Engineer: The target is a C_GCAxxG_C_C family protein from a Candidatus Lokiarchaeota archaeon: MSRIEEAVSYFKGNCNCAQSVLSSYSTQYGLDRDKALKISTGFGGGMARFGRTCGAVTGAYIVIGLKYGMGINNNVEAKEKTYQVIREFSERFQKSYGSVLCKELLGCDINTPEGKVYFDQNELFEKKCLQYVKNSAEILELLL

The starting nanobody is: EVQLVESGGGLVQAGGSLRLSCVASGINISGNLMAWYRQPPGNERDWVATIFGDGTNYADSVKGRFTVSRDNAKNTLYLQMNSLEPEDTATYYCWDPLSDIWGQGTLVTVSS

Analyst: Every structure and binding outcome here is computed, not measured.

Engineer: Binder F52, in CDR2, rests against target Y97, K128, Q131 and Y132. Is F52S bad news for binding?

Analyst: Yes, predicted binding is far weaker. No reliable pose emerges, perhaps because serine cannot replace the ring's packing here.

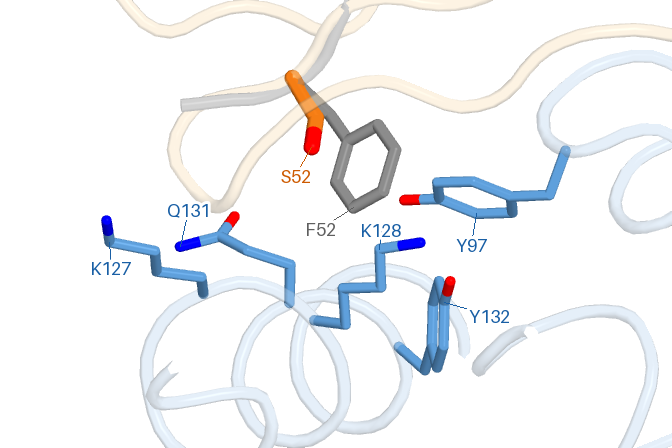
F52S overlaid on the parent pose, with the old side chain gray, the new orange, and target Y97, K128, Q131 and Y132 blue. Throughout, dashed lines are the polar contacts of just the one model drawn; some don't hold up in repeat predictions, and the text doesn't count them.

Engineer: In CDR3, P97 only grazes target R92 and S96. What's the verdict on P97H?

Analyst: Favorable: stronger predicted binding, so this becomes the parent sequence. Histidine packs against target R92, makes a backbone hydrogen bond to it, and hydrogen-bonds to N135. These links probably anchor the loop.

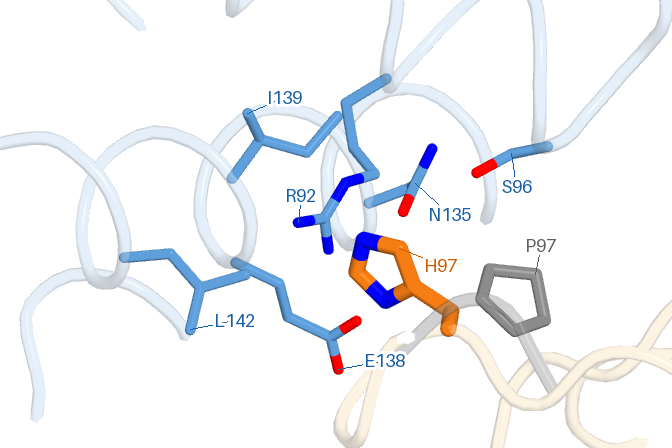
P97H beside target R92, S96 and N135.

Engineer: F52 now lies against target Q131, K134, N135 and E138. With F52D, is binding tighter, looser or the same?

Analyst: Looser, as modelled. Aspartate forms a salt bridge with target K134 but sits near E138, which likely repels it. Binder D100 also loses its salt bridge to target R92.

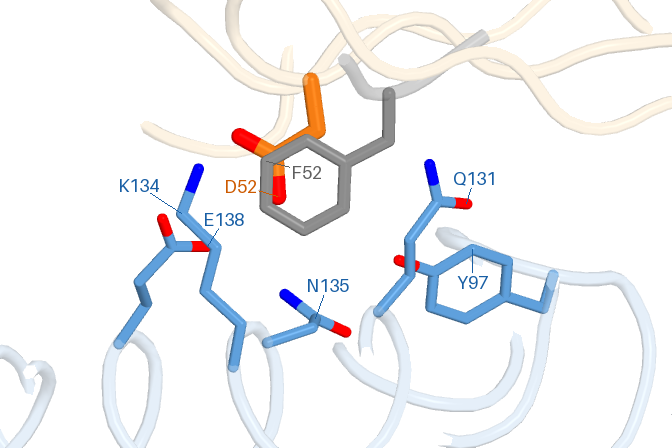
F52D near target Q131, K134 and E138.

Engineer: Is it bad news to combine F52L, on that same patch, with H97W, where histidine holds target R92 and N135?

Analyst: Yes, predicted binding falls sharply, with no convincing pose. Tryptophan may crowd the site, but this trial cannot separate the replacements.

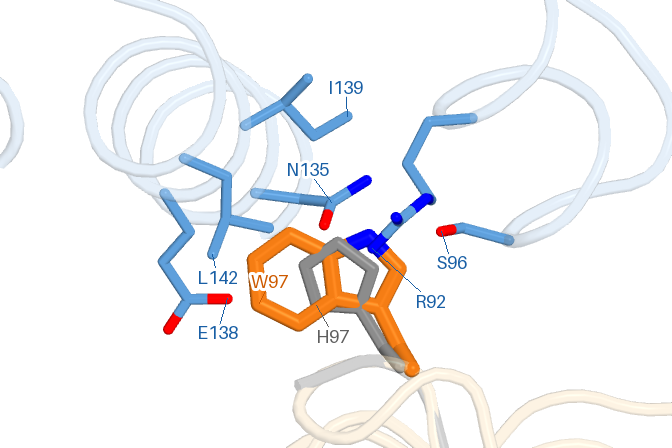
H97W overlaid on the parent pose near target R92 and N135.

Engineer: L33, in CDR1, touches target S96, Y97 and N135, the last shared with binder F52. What's the verdict on L33P plus F52P?

Analyst: Unfavorable: much weaker predicted binding and no dependable pose. Proline restricts the backbone, so either replacement could distort its loop.

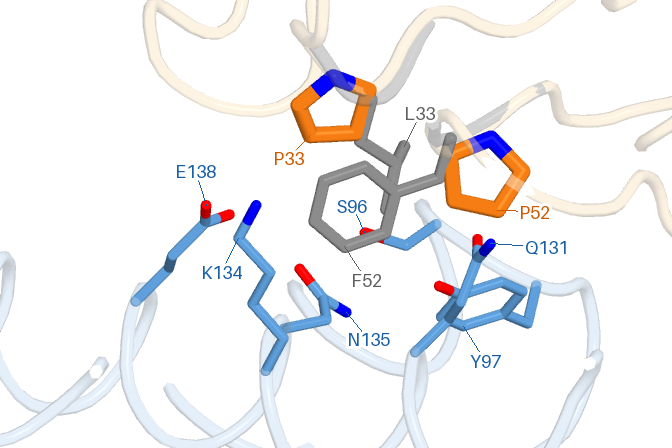
L33P and F52P overlaid on the parent pose near target S96, Y97 and N135.

Engineer: T50, in CDR2, hydrogen-bonds to the target's S96 backbone and touches Y97, while binder F52 reaches target E138. T50N with F52Y: tighter, looser or the same?

Analyst: About the same in the prediction, so the parent sequence stays. Asparagine preserves threonine's contacts, and tyrosine keeps the ring's packing while hydrogen-bonding to E138. Binder N57 loses target Y97 and Y132, possibly offsetting the gains.

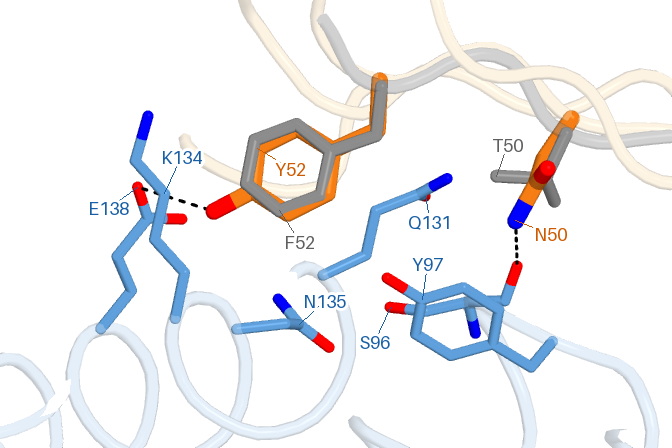
T50N and F52Y near target S96, Y97 and E138.

Engineer: In CDR2, T56 brushes target K128, while N57 touches target Y97 and hydrogen-bonds to Y132. Is T56Y with N57W bad news?

Analyst: Yes, modelled binding weakens. Y56 makes a backbone hydrogen bond to target K128, and W57 spreads across target Y97, K128, Q131 and Y132. Those gains don't explain the decline, though binder D100's lost salt bridge to target R92 might contribute.

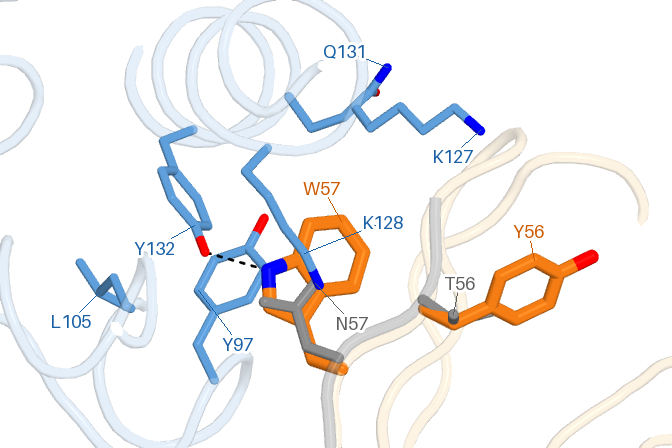
T56Y and N57W near target Y97, K128, Q131 and Y132.

Engineer: W95, in CDR3, lies against target R92, K95 and S96. What's the verdict on W95F?

Analyst: Unfavorable: far weaker predicted binding, without a trustworthy pose. The smaller ring probably covers too little of the long arginine and lysine side chains.

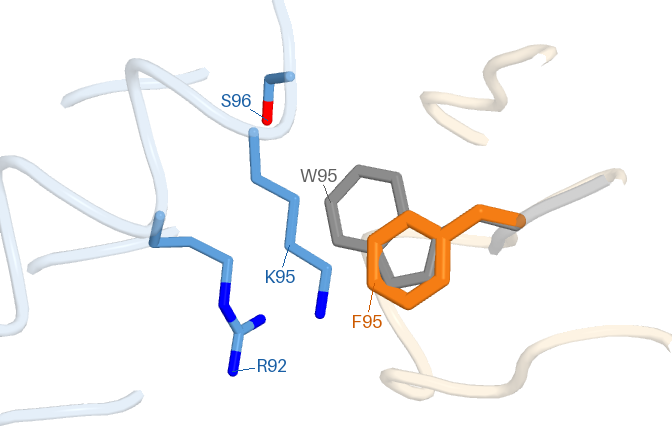
W95F overlaid on the parent pose near target R92, K95 and S96.

Engineer: And W95Q, against those same three residues: tighter, looser or the same?

Analyst: Much looser by prediction, again with no settled pose. Glutamine can donate a hydrogen bond, as tryptophan can, so the broad ring seems to be what matters.

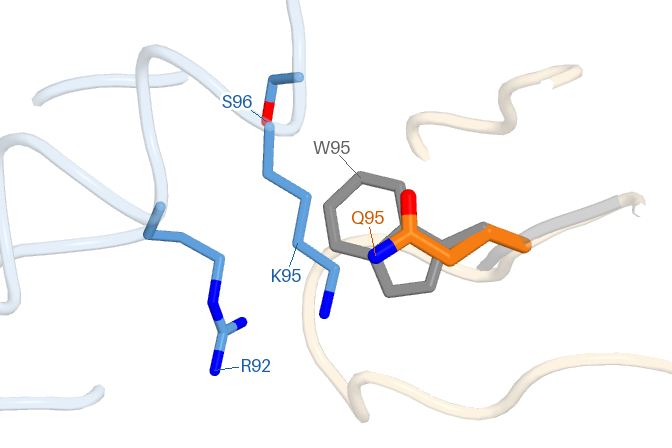
W95Q overlaid on the parent pose near target R92, K95 and S96.

Engineer: D54, in CDR2, skims target Q131, and D100, in CDR3, forms salt bridges with target R92 and K95. Is D54Q with D100N bad news?

Analyst: Yes, computed binding drops steeply. Q54 has no consistent contact. N100 still touches target R92 and hydrogen-bonds to K95, but both salt bridges disappear. That is a plausible cause, though neither replacement is isolated.

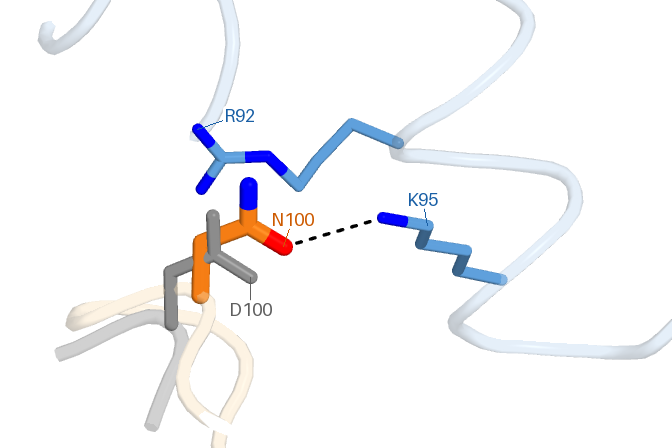
D100N beside target R92 and K95.

Engineer: H97 hydrogen-bonds to target R92 and N135. What's the verdict on H97L?

Analyst: Indifferent: no real predicted change, so histidine stays. Leucine keeps the backbone bond to target R92 and touches I139. New nonpolar packing may balance losses that include the N135 bond and binder D100's salt bridge to R92.

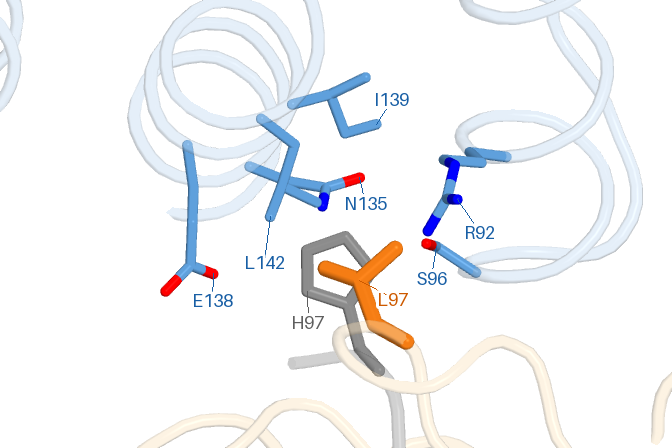
H97L near target R92, N135 and I139.

Engineer: Back to T50, on the target's S96 backbone, and F52, on its Q131 to E138 stretch. T50E with F52Y: tighter, looser or the same?

Analyst: Far looser, as predicted without any reliable pose. Tyrosine is tolerated alongside T50N, so suspicion falls on glutamate, whose charge would sit poorly beside a backbone carbonyl.

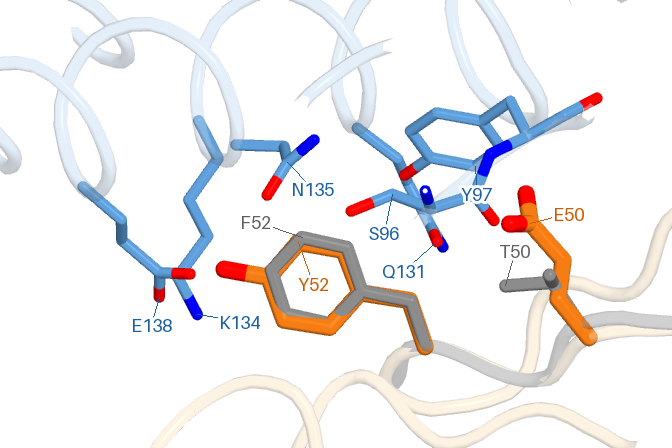
T50E and F52Y overlaid on the parent pose near target S96, Y97 and E138.

Engineer: D100 pairs with target R92 and K95. Is D100I bad news?

Analyst: Yes, expected binding is much weaker, and the pose is uncertain. Isoleucine offers those positive residues no charged partner, which likely explains it.

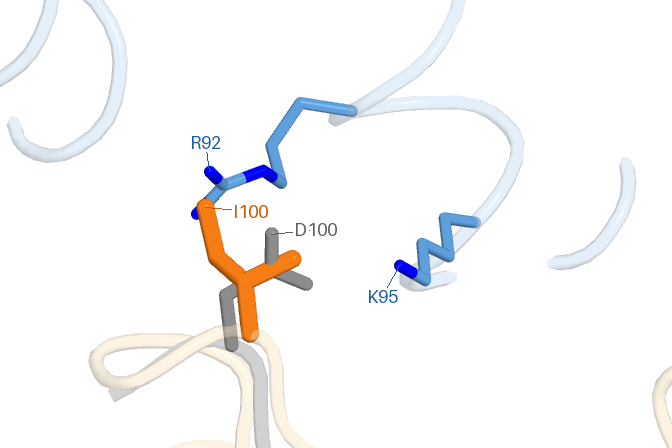
D100I overlaid on the parent pose near target R92 and K95.

Engineer: G53, in CDR2, hardly reaches target Q131, and binder N57 contacts target Y97 and Y132. What's the verdict on G53F with N57G?

Analyst: Unfavorable: a large predicted loss, with no credible pose. The added ring may not fit, or removing asparagine's side chain may loosen the loop.

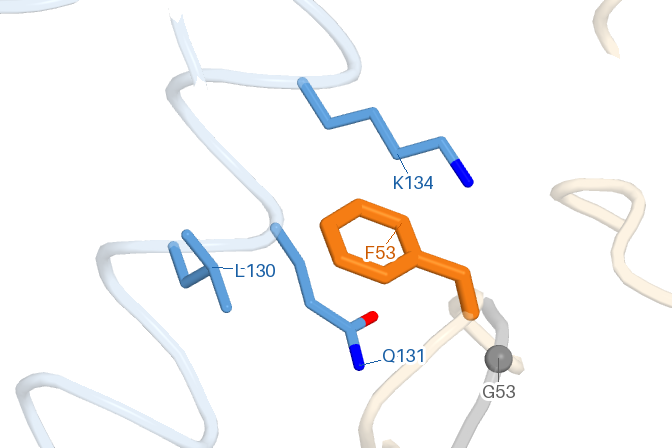
G53F overlaid on the parent pose near target L130, Q131 and K134.

Engineer: F52 covers target Q131, K134, N135 and E138. F52L alone: tighter, looser or the same?

Analyst: Looser in the prediction. Leucine reaches only Q131 and K134, so reduced packing is the likely cost. The larger drop when it accompanies H97W suggests that tryptophan adds harm of its own.

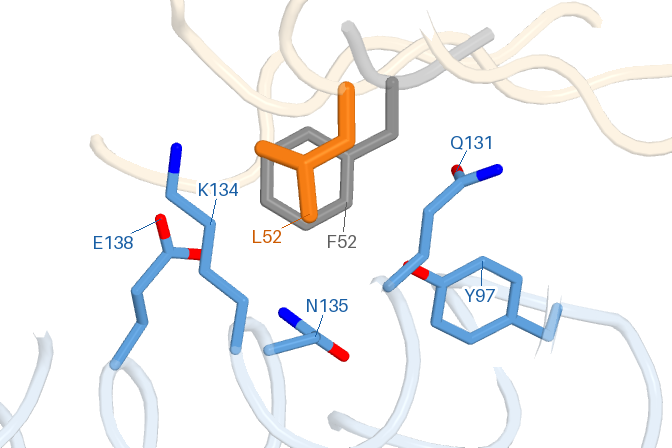
F52L near target Q131, K134, N135 and E138.

Engineer: F52 sits on that patch, and N57 on target Y97 and Y132. Is F52S with N57I bad news?

Analyst: No, it's good news: predicted binding is far stronger, and this becomes the parent sequence. S52 hydrogen-bonds to target Q131, while I57 packs against target Y97, K128, Q131 and Y132. Binder D54 gains a salt bridge with target K134.

Isoleucine now covers the residues F52 touches in the starting design, perhaps letting a small serine help the loop settle. F52S alone fares badly in that design, which lacks both H97 and I57, so context appears to matter, and neither replacement earns sole credit.

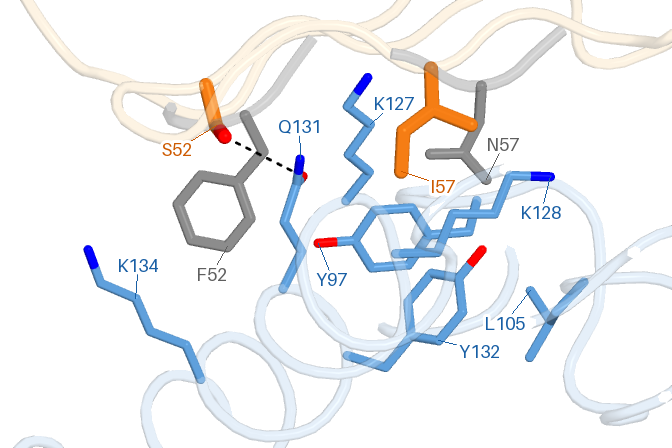
F52S and N57I near target Y97, K128, Q131, Y132 and K134.

Engineer: D100 still bridges target R92 and K95. What's the verdict on D100W?

Analyst: Unfavorable: far weaker modelled binding and no dependable pose. As with asparagine and isoleucine here, losing the negative charge is the likely problem.

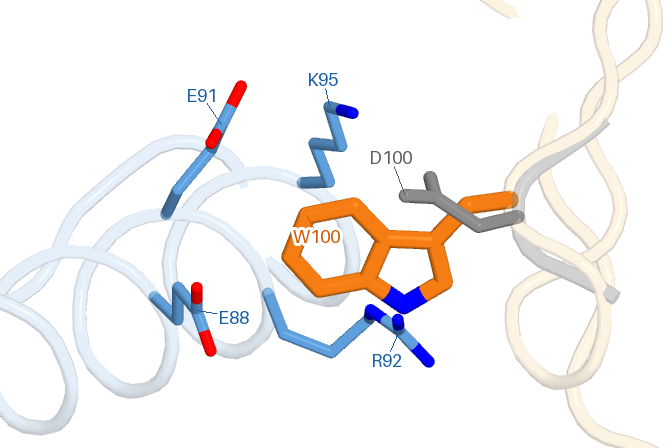
D100W overlaid on the parent pose near target E88, E91, R92 and K95.

Engineer: G55, in CDR2, just brushes target Q131. G55Y: tighter, looser or the same?

Analyst: Looser, by prediction. Tyrosine leans on Q131, but binder S52 loses its hydrogen bond there, and binder D54 loses its salt bridge to target K134. Glycine may permit the turn that positions both.

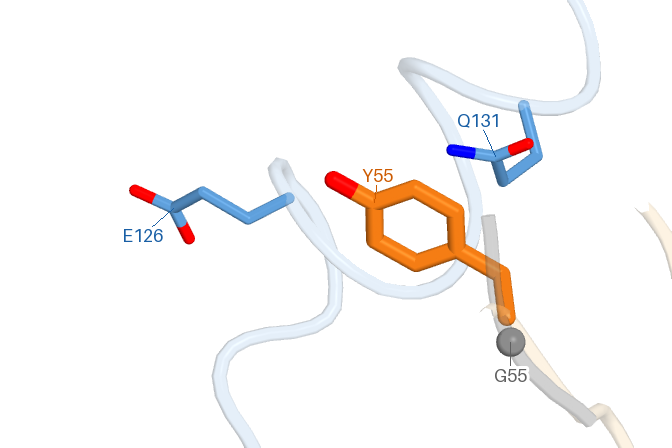
G55Y near target E126 and Q131.

Engineer: Which design is best overall?

Analyst: The one carrying P97H, F52S and N57I, with a confidently modelled interface and far stronger predicted binding than the start: EVQLVESGGGLVQAGGSLRLSCVASGINISGNLMAWYRQPPGNERDWVATISGDGTIYADSVKGRFTVSRDNAKNTLYLQMNSLEPEDTATYYCWDHLSDIWGQGTLVTVSS

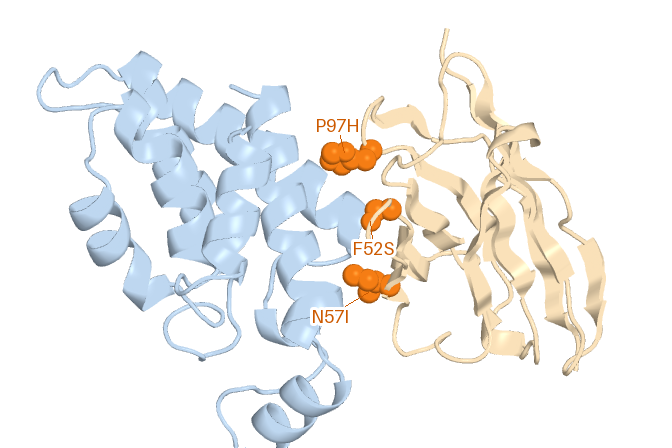
The final complex, with the target pale blue, the binder pale orange and the changed side chains as orange spheres.

Engineer: What does this target want from a binder?

Analyst: Against target R92 and K95, the predictions favor a broad tryptophan at binder position 95 and a negative aspartate at 100. Histidine or leucine suits binder position 97. At 50, they favor a small, neutral hydrogen-bonding residue facing the target's S96 backbone.

They also favor serine at 52 together with nonpolar isoleucine at 57, which covers target Y97 and Y132, while binder D54 pairs with target K134. While 57 remains asparagine, an aromatic ring does best at 52. Binder L33, Y37 and W47 add contacts along the target's Q94 to G98 stretch.

The predictions disfavor shrinking W95, removing D100's charge and putting a bulky ring at 55. Less certainly, because these come only in pairs, they disfavor glutamate at 50, tryptophan at 97 and prolines at 33 and 52.